# Side-chain swaps in a nanobody against a polyribonucleotide nucleotidyltransferase S1 domain

The binder covered a patch of strands and loops on the S1 motif domain of *Magnetococcus marinus* polyribonucleotide nucleotidyltransferase, where aromatic side chains lay among charged and polar ones. All structures and outcomes here were computed, and no affinity was measured.

Target: GQVYEGKVVRITDFGAFVNILPNKDGLVHISQLANRRVQNVTDVVKEGDVVTVKVLDVDRQGRVKLTMK

Starting nanobody: QVQLQESGGGSVQAGGSLKLSCAASGRTLSNFLGGWFRQAPGQDREFVATIEYDGTTNYADSVKGRFTISRDNAKNTGYLQMNSLKPEDTAVYYCAALDNSGRVASGYQEYWGQGTQVTVSS

Structure prediction before any mutation:
């Protein structure tokens, strides 16, 4: 449930990777980018954007799932 | 190190069904974020469906209720069941997988298939 101000560091068709801490990035899944229908990730964010994200989950492998909703 | 191969595309009349397959070689799909995307002529590629490591699925609004994404980890194959097809579903369909096992973006890898044509005639 932690909230971060993070920088978008990579765009994929699945979503955007956001750096939230040194050496720690998480993925904002395309379904989590906005409270509206999003067809393409680049319609909402671009590399270099600073966004507010909330941690939804961290799995056993350390993969961080983020939301912008 | 991972290759994806789509199959199951073809021509079908509106209202029909097709099931697409995405065979992966080398590694199991269960450790990847899986997805299907499509691109019609003159359009940007668009999200269709994704399946997460834990089995959670997400769908574009345009296909929700008609398409079902799944995977069979024993066969290392993903699927997209497409029902109630419409002419506007006509596109090249791509399967994709995202390896995000790293803690930083530079350790992430995205893999794509070559695409399979789906044509829905009225």
């Amino acid at each position: 449930g932690q909230v971060y101000e993070g920088k978008v560091v990579r765009i994929t068709d699945f979503g955007a990777f956001v750096n939230i801490l040194p050496n720690k990035d998480g993925l904002v899944h395309i379904s989590q980018l906005a409270n509206r229908r999003v067809q393409n990730v680049t319609d909402v964010v671009k590399e270099g954007d600073v966004v507010t994200v909330k941690v939804l989950d961290v799995d056993r492998q350390g993969r961080v799932k983020l939301t912008m909703k | 190190q991972v290759q994806l191969q789509e199959s199951g595309g073809g021509s079908v009349q509106a209202g029909g069904s097709l099931k697409l397959s995405c065979a992966a070689s080398g590694r199991t799909l269960s450790n990847f974020l899986g997805g299907w995307f499509r691109q019609a002529p003159g359009q940007d590629r668009e999200f269709v469906a994704t399946i997460e490591y834990d089995g959670t699925t997400n769908y574009a609004d345009s296909v929700k209720g008609r398409f079902t994404i799944s995977r069979d980890n024993a066969k290392n194959t993903g699927y997209l069941q497409m029902n109630s097809l419409k002419p506007e579903d006509t596109a090249v369909y791509y399967c994709a997988a995202l390896d995000n096992s790293g803690r930083v973006a530079s350790g992430y890898q995205e893999y794509w298939g070559q695409g399979t044509q789906v044509t829905v005639s009225s």

Numbering runs sequentially along each chain, without an antibody scheme. Each trial altered the reference, the best design up to that point, and was compared with it. Swaps were carried forward only when a variant became the reference.

## R to Y at position 103

The CDR3 swap of R to Y at position 103 left the ranking about the same. Tyrosine added packing against target K24 and kept the hydrogen bond to target D25, a backbone-to-backbone link that needs no particular side chain.

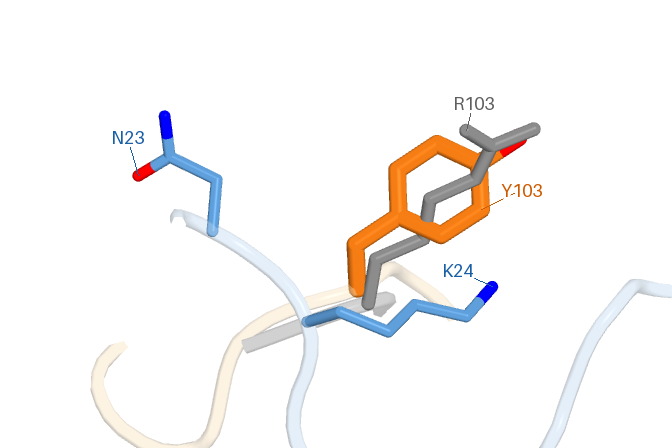
R to Y at position 103 near target N23 and K24, with the old side chain gray, the new one orange and target residues blue. Each close-up shows one of several predicted models, with close polar atoms joined by dashes; the text follows the consensus of the predictions, so the two can differ.

## E to D at position 110

With E to D at position 110 in CDR3, the design ranked about level. Glutamate had packed against target T12 and F14 and hydrogen-bonded to the backbone of target D13, close to its negative charge. The shorter aspartate only grazed target R10, so reduced repulsion may have offset the lost contacts.

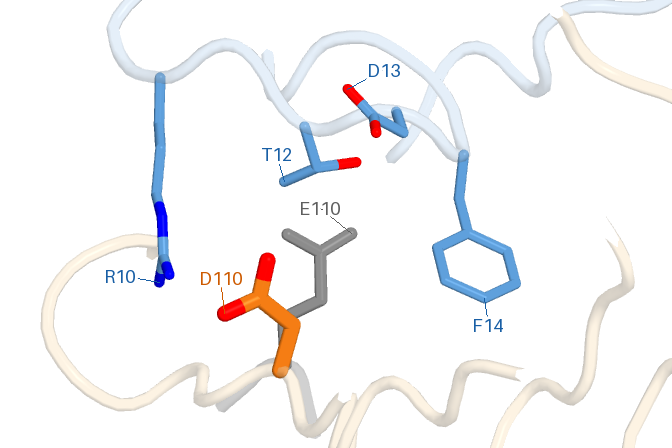
E to D at position 110, with target R10, T12, D13 and F14.

## G to L at position 35

Changing G to L at position 35 in CDR1 made the design rank far worse. Glycine had lain at the edge of target F14, and the variant could not be placed reliably. A branched, nonpolar side chain may not have fitted there.

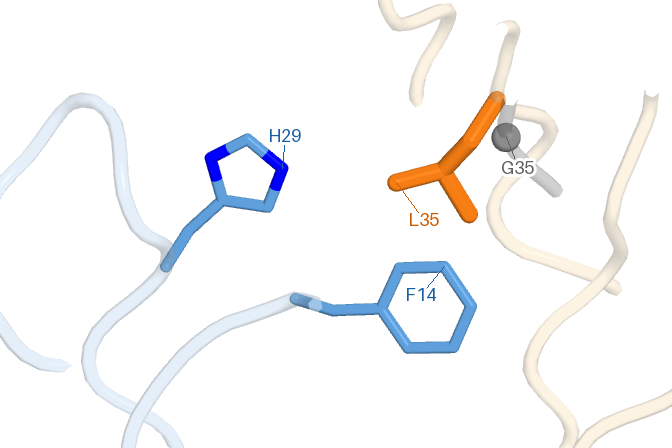
G to L at position 35, with target F14 and H29.

## S to D at position 101

S to D at position 101 in CDR3 made no real difference. Serine had brushed target R63, and aspartate only skimmed that residue and target Q61, forming no salt bridge.

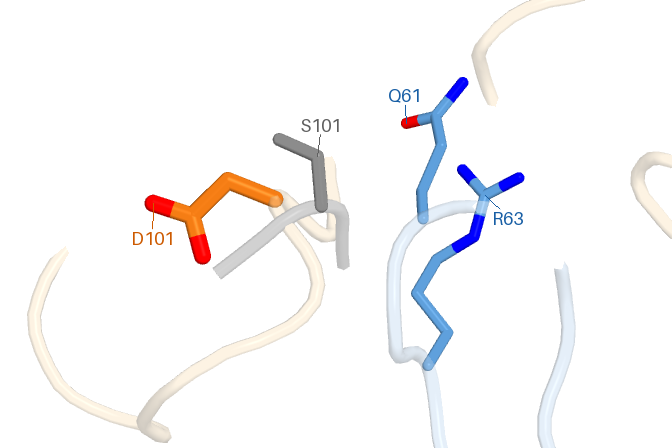
S to D at position 101, with target Q61 and R63.

## G to D at position 35

The variant with G to D at position 35 ranked alongside the reference. Aspartate packed against target F14 and hydrogen-bonded to target H29, while binder T50 lost those same contacts, suggesting an even trade. A polar partner may explain why aspartate was tolerated where leucine was not.

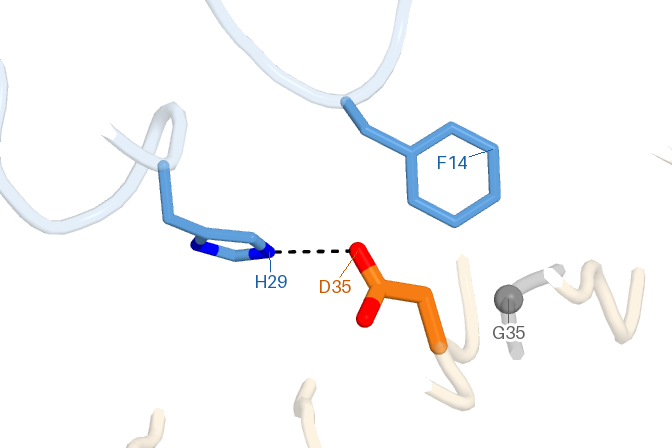
G to D at position 35, with target F14 and H29.

## A to Y at position 96

A to Y at position 96 in CDR3 underperformed heavily in silico. Alanine had rested against target F14, whereas the variant had no dependable binding geometry. The ring probably crowded a space suited to a methyl group.

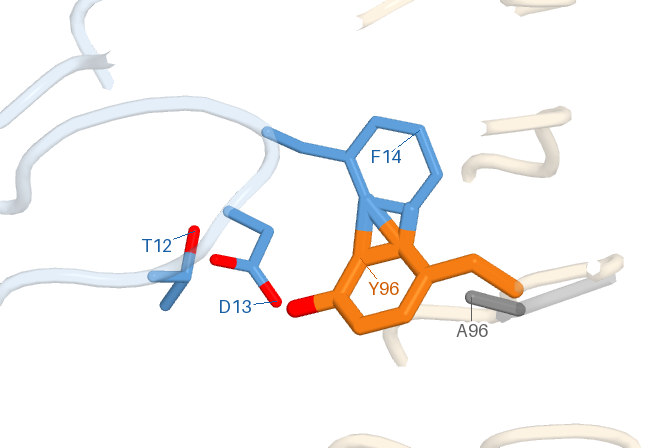
A to Y at position 96, with target T12, D13 and F14.

## N to R at position 58

N to R at position 58 in CDR2 ranked far better and became the reference. Both side chains packed against target H29, and binder framework residue D44 gained hydrogen bonds to target Q39 and N40. Those contacts had also appeared with aspartate at position 35, without benefit, so they did not fully explain the gain.

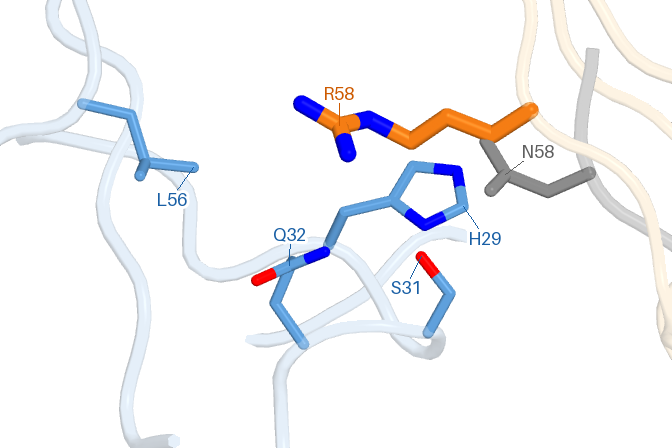
N to R at position 58, with target H29, S31, Q32 and L56.

## E to K at position 52, R to Q at 58, S to D at 106

Together, E to K at position 52, R to Q at 58 and S to D at 106 ranked far worse. No trustworthy complex emerged. Binder E52 had formed a salt bridge with target K65, R58 had lain against target H29, and S106 had grazed target R10. Placing lysine opposite lysine was a plausible cause, but no swap was isolated.

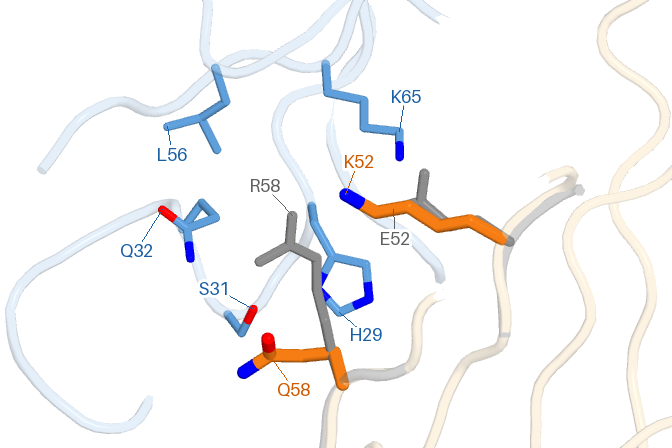
R to Q at position 58 and E to K at 52, laid onto the earlier pose, with target H29, S31, Q32, L56 and K65.

## G to K at position 35, S to G at 101, Y to F at 108

Combining G to K at position 35, S to G at 101 and Y to F at 108 also ranked far worse. The binder's placement became uncertain. Phenylalanine retained the ring with which binder Y108 had contacted target F17, and position 101 had been peripheral. A long lysine beside target F14 was therefore the likeliest, though unproven, problem.

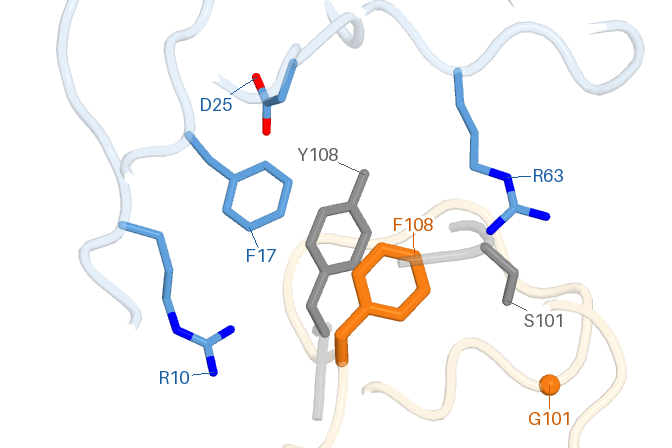
Y to F at position 108 and S to G at 101, laid onto the earlier pose, with target R10, F17, D25 and R63.

## T to L at position 50

The design with T to L at position 50 in CDR2 underperformed by a wide margin in silico. Threonine had packed against target F14 and H29 and hydrogen-bonded to the histidine. Leucine kept only the H29 packing, and binder D44 and R45 lost backbone hydrogen bonds to target Q39. The site appeared to suit a small, polar residue.

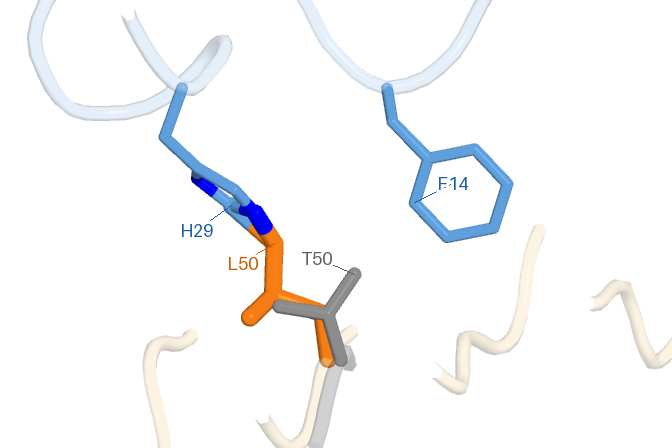
T to L at position 50, with target F14 and H29.

## T to A at position 56

Performance held about steady after T to A at position 56 in CDR2. Removing the hydroxyl removed a hydrogen bond to target K65, which seemed dispensable.

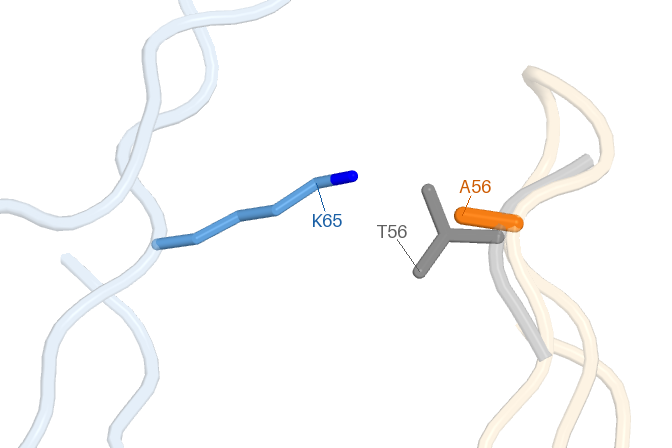
T to A at position 56, with target K65.

## E to R at position 110

E to R at position 110 ranked worse. Despite the nearby acidic target D13, arginine formed no salt bridge and only packed against target T12. Glutamate's hydrogen bond and target F14 contact were lost, but aspartate had shed these harmlessly, so arginine's bulk or charge may have been responsible.

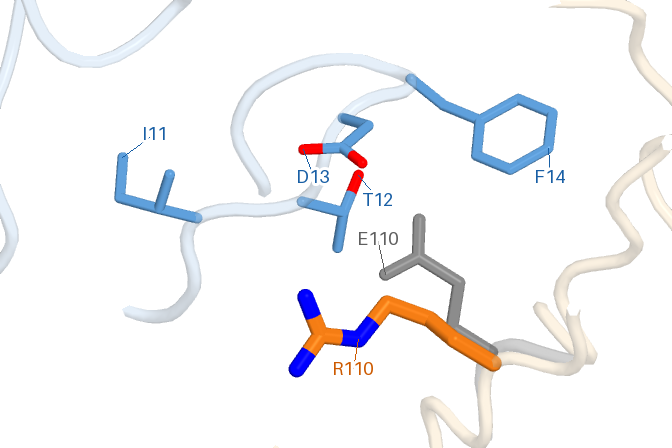
E to R at position 110, with target I11, T12, D13 and F14.

## L to I at position 33, E to D at 52, S to Y at 101

The set of L to I at position 33, E to D at 52 and S to Y at 101 outperformed the reference in silico and replaced it. Isoleucine preserved packing on target F14, aspartate preserved the salt bridge to target K65, and tyrosine only brushed target Q61 and R63. Binder Y108 gained packing on target R10 and a hydrogen bond to target D25, while binder A105 withdrew from R10. No single swap could be credited.

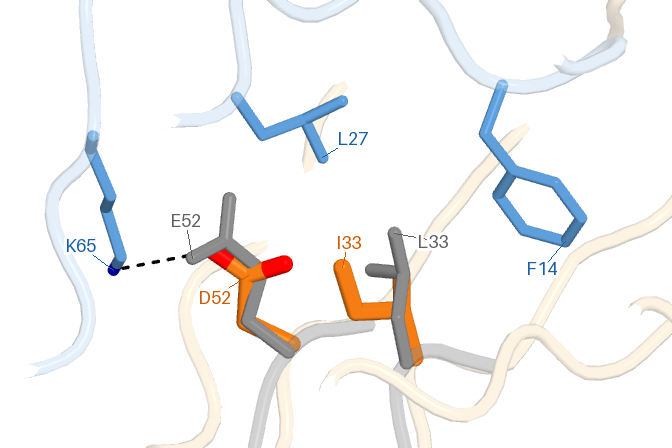
L to I at position 33 and E to D at 52, with target F14, L27 and K65.

## L to I at position 98

After L to I at position 98 in CDR3, the design ranked far worse. Both isomers packed against target T12, F14 and F17, but binder N100 lost contact with F17 and binder Y108 lost its hydrogen bond to target D25. Branching nearer the backbone may have disturbed the loop.

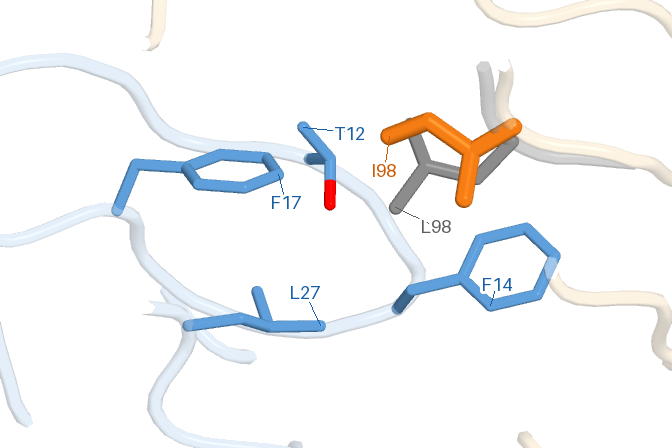
L to I at position 98, with target T12, F14, F17 and L27.

## Y to V at position 108

Y to V at position 108 in CDR3 left the ranking essentially unchanged. Valine kept the packing on target R10 and F17 and the backbone hydrogen bond to R10. The hydrogen bond to target D25 disappeared, perhaps offset by a renewed backbone link from binder R103 to that residue.

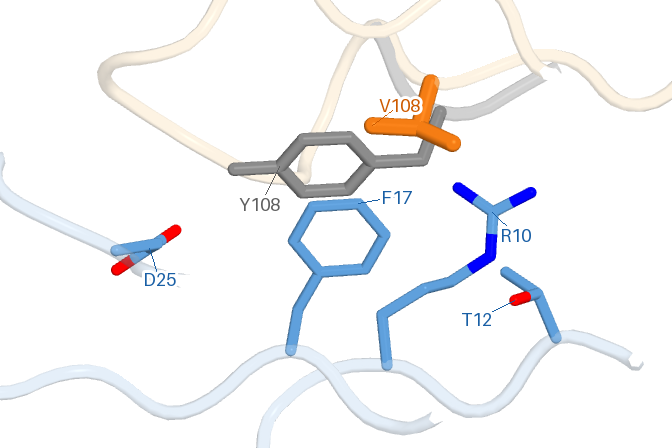
Y to V at position 108, with target R10, T12, F17 and D25.

## Y to A at position 53, N to R at 100, Y to R at 108

Applied together, Y to A at position 53, N to R at 100 and Y to R at 108 ranked far worse. The binder shifted on the target. Alanine lost tyrosine's contacts with target D59 and scarcely reached target R63. The arginines at 100 and 108 still packed against target F17, but lacked their predecessors' hydrogen bonds and lay against target R63 and R10, respectively. Repulsion may have contributed, although the effects could not be separated.

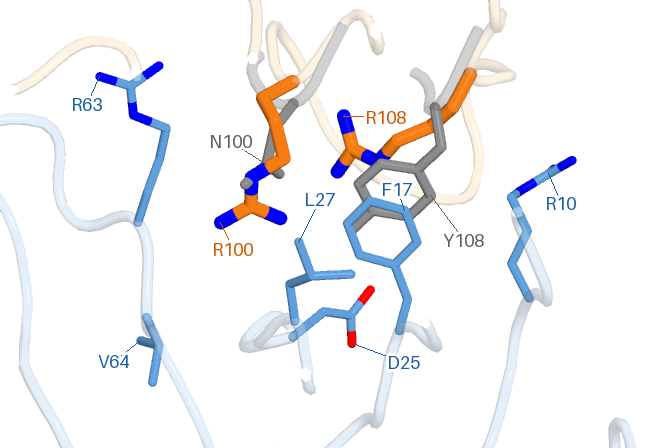
Y to R at position 108 and N to R at 100, with target R10, F17, D25, L27, R63 and V64.

## R to Y at position 58

R to Y at position 58 underperformed sharply in silico. Arginine had reached both target H29 and Q32, whereas tyrosine contacted only H29. Together with the earlier asparagine result, this suggested a preference for a long, flexible, positive side chain.

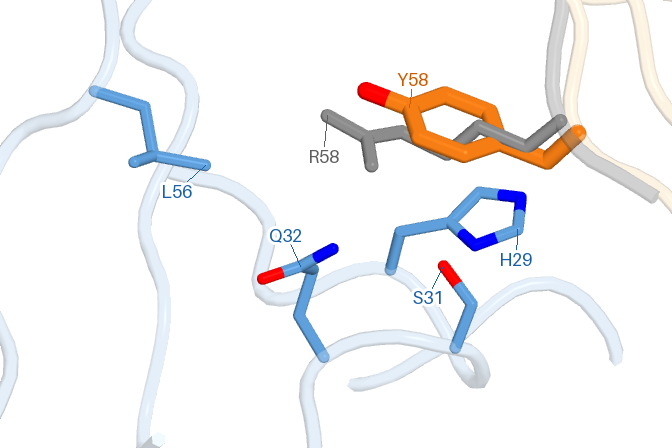
R to Y at position 58, with target H29, S31, Q32 and L56.

## Y to Q at position 53

With Y to Q at position 53 in CDR2, the variant ranked better and became the reference. Glutamine kept the packing against target R63 but gave up tyrosine's packing and hydrogen bond with target D59. Binder D52 gained packing against target K65, so the slimmer residue may have let the loop settle closer.

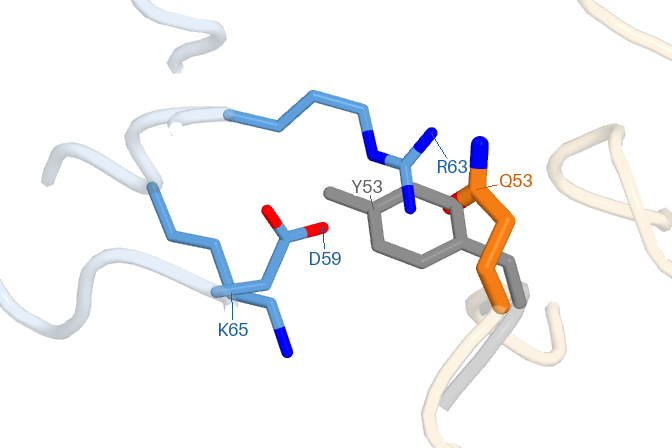
Y to Q at position 53, with target D59, R63 and K65.

## Q to E at position 53

Q to E at position 53 ranked far worse. Glutamate added a salt bridge to target R63 but put a negative charge near target D59, and binder N100 lost contact with target F17. Because the two side chains are nearly the same size, repulsion probably outweighed the new pairing.

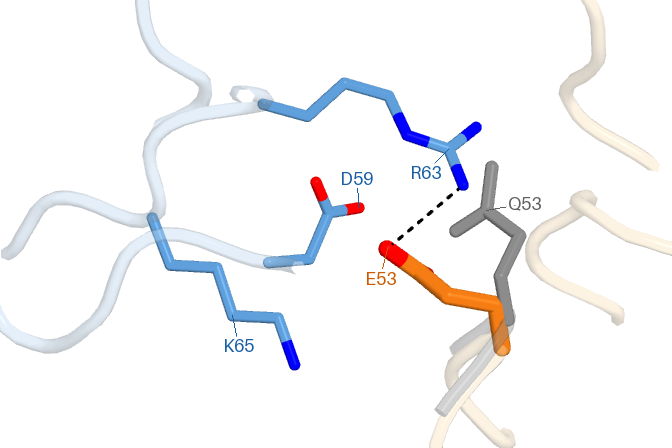
Q to E at position 53, with target D59, R63 and K65.

## The best design and what the target wants

The best design ranked far better than the start and had a confidently predicted interface. It carried L to I at position 33, E to D at 52, Y to Q at 53, N to R at 58 and S to Y at 101.

Final nanobody: QVQLQESGGGSVQAGGSLKLSCAASGRTLSNFIGGWFRQAPGQDREFVATIDQDGTTRYADSVKGRFTISRDNAKNTGYLQMNSLKPEDTAVYYCAALDNYGRVASGYQEYWGQGTQVTVSS

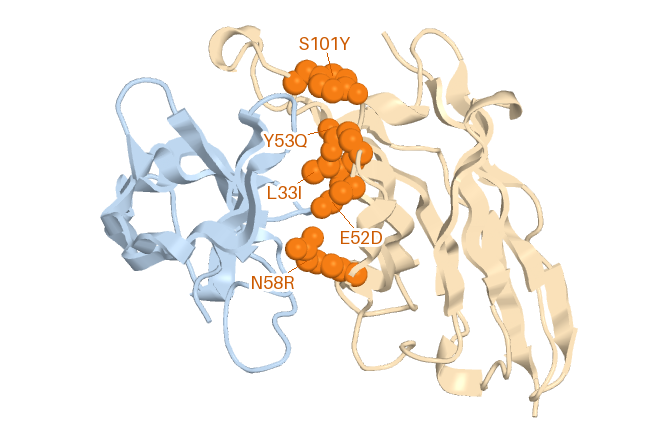
The whole final complex, with the target pale blue, the binder pale orange and side chains that differ from the start as orange spheres.

The predictions favored a snug fit around target F14, F17 and H29: leucine at binder position 98, a small residue at 96, threonine at 50 and an aliphatic residue at 33. Position 35 accepted glycine or aspartate. In CDR2, they favored arginine at 58 against target H29, an acid at 52 facing target K65, and neutral glutamine at 53 beside target D59 and R63. Binder framework residues R45 and E46 completed the modelled interface through salt bridges to target D13 and R37.

Binder positions 56, 101, 103 and 108 tolerated the single swaps tried. The predictions argued against nonpolar or aromatic bulk at 35, 50 and 96, isoleucine at 98, tyrosine at 58, arginine at 110, and glutamate at 53, where a charge faced both a partner and a like-charged neighbor.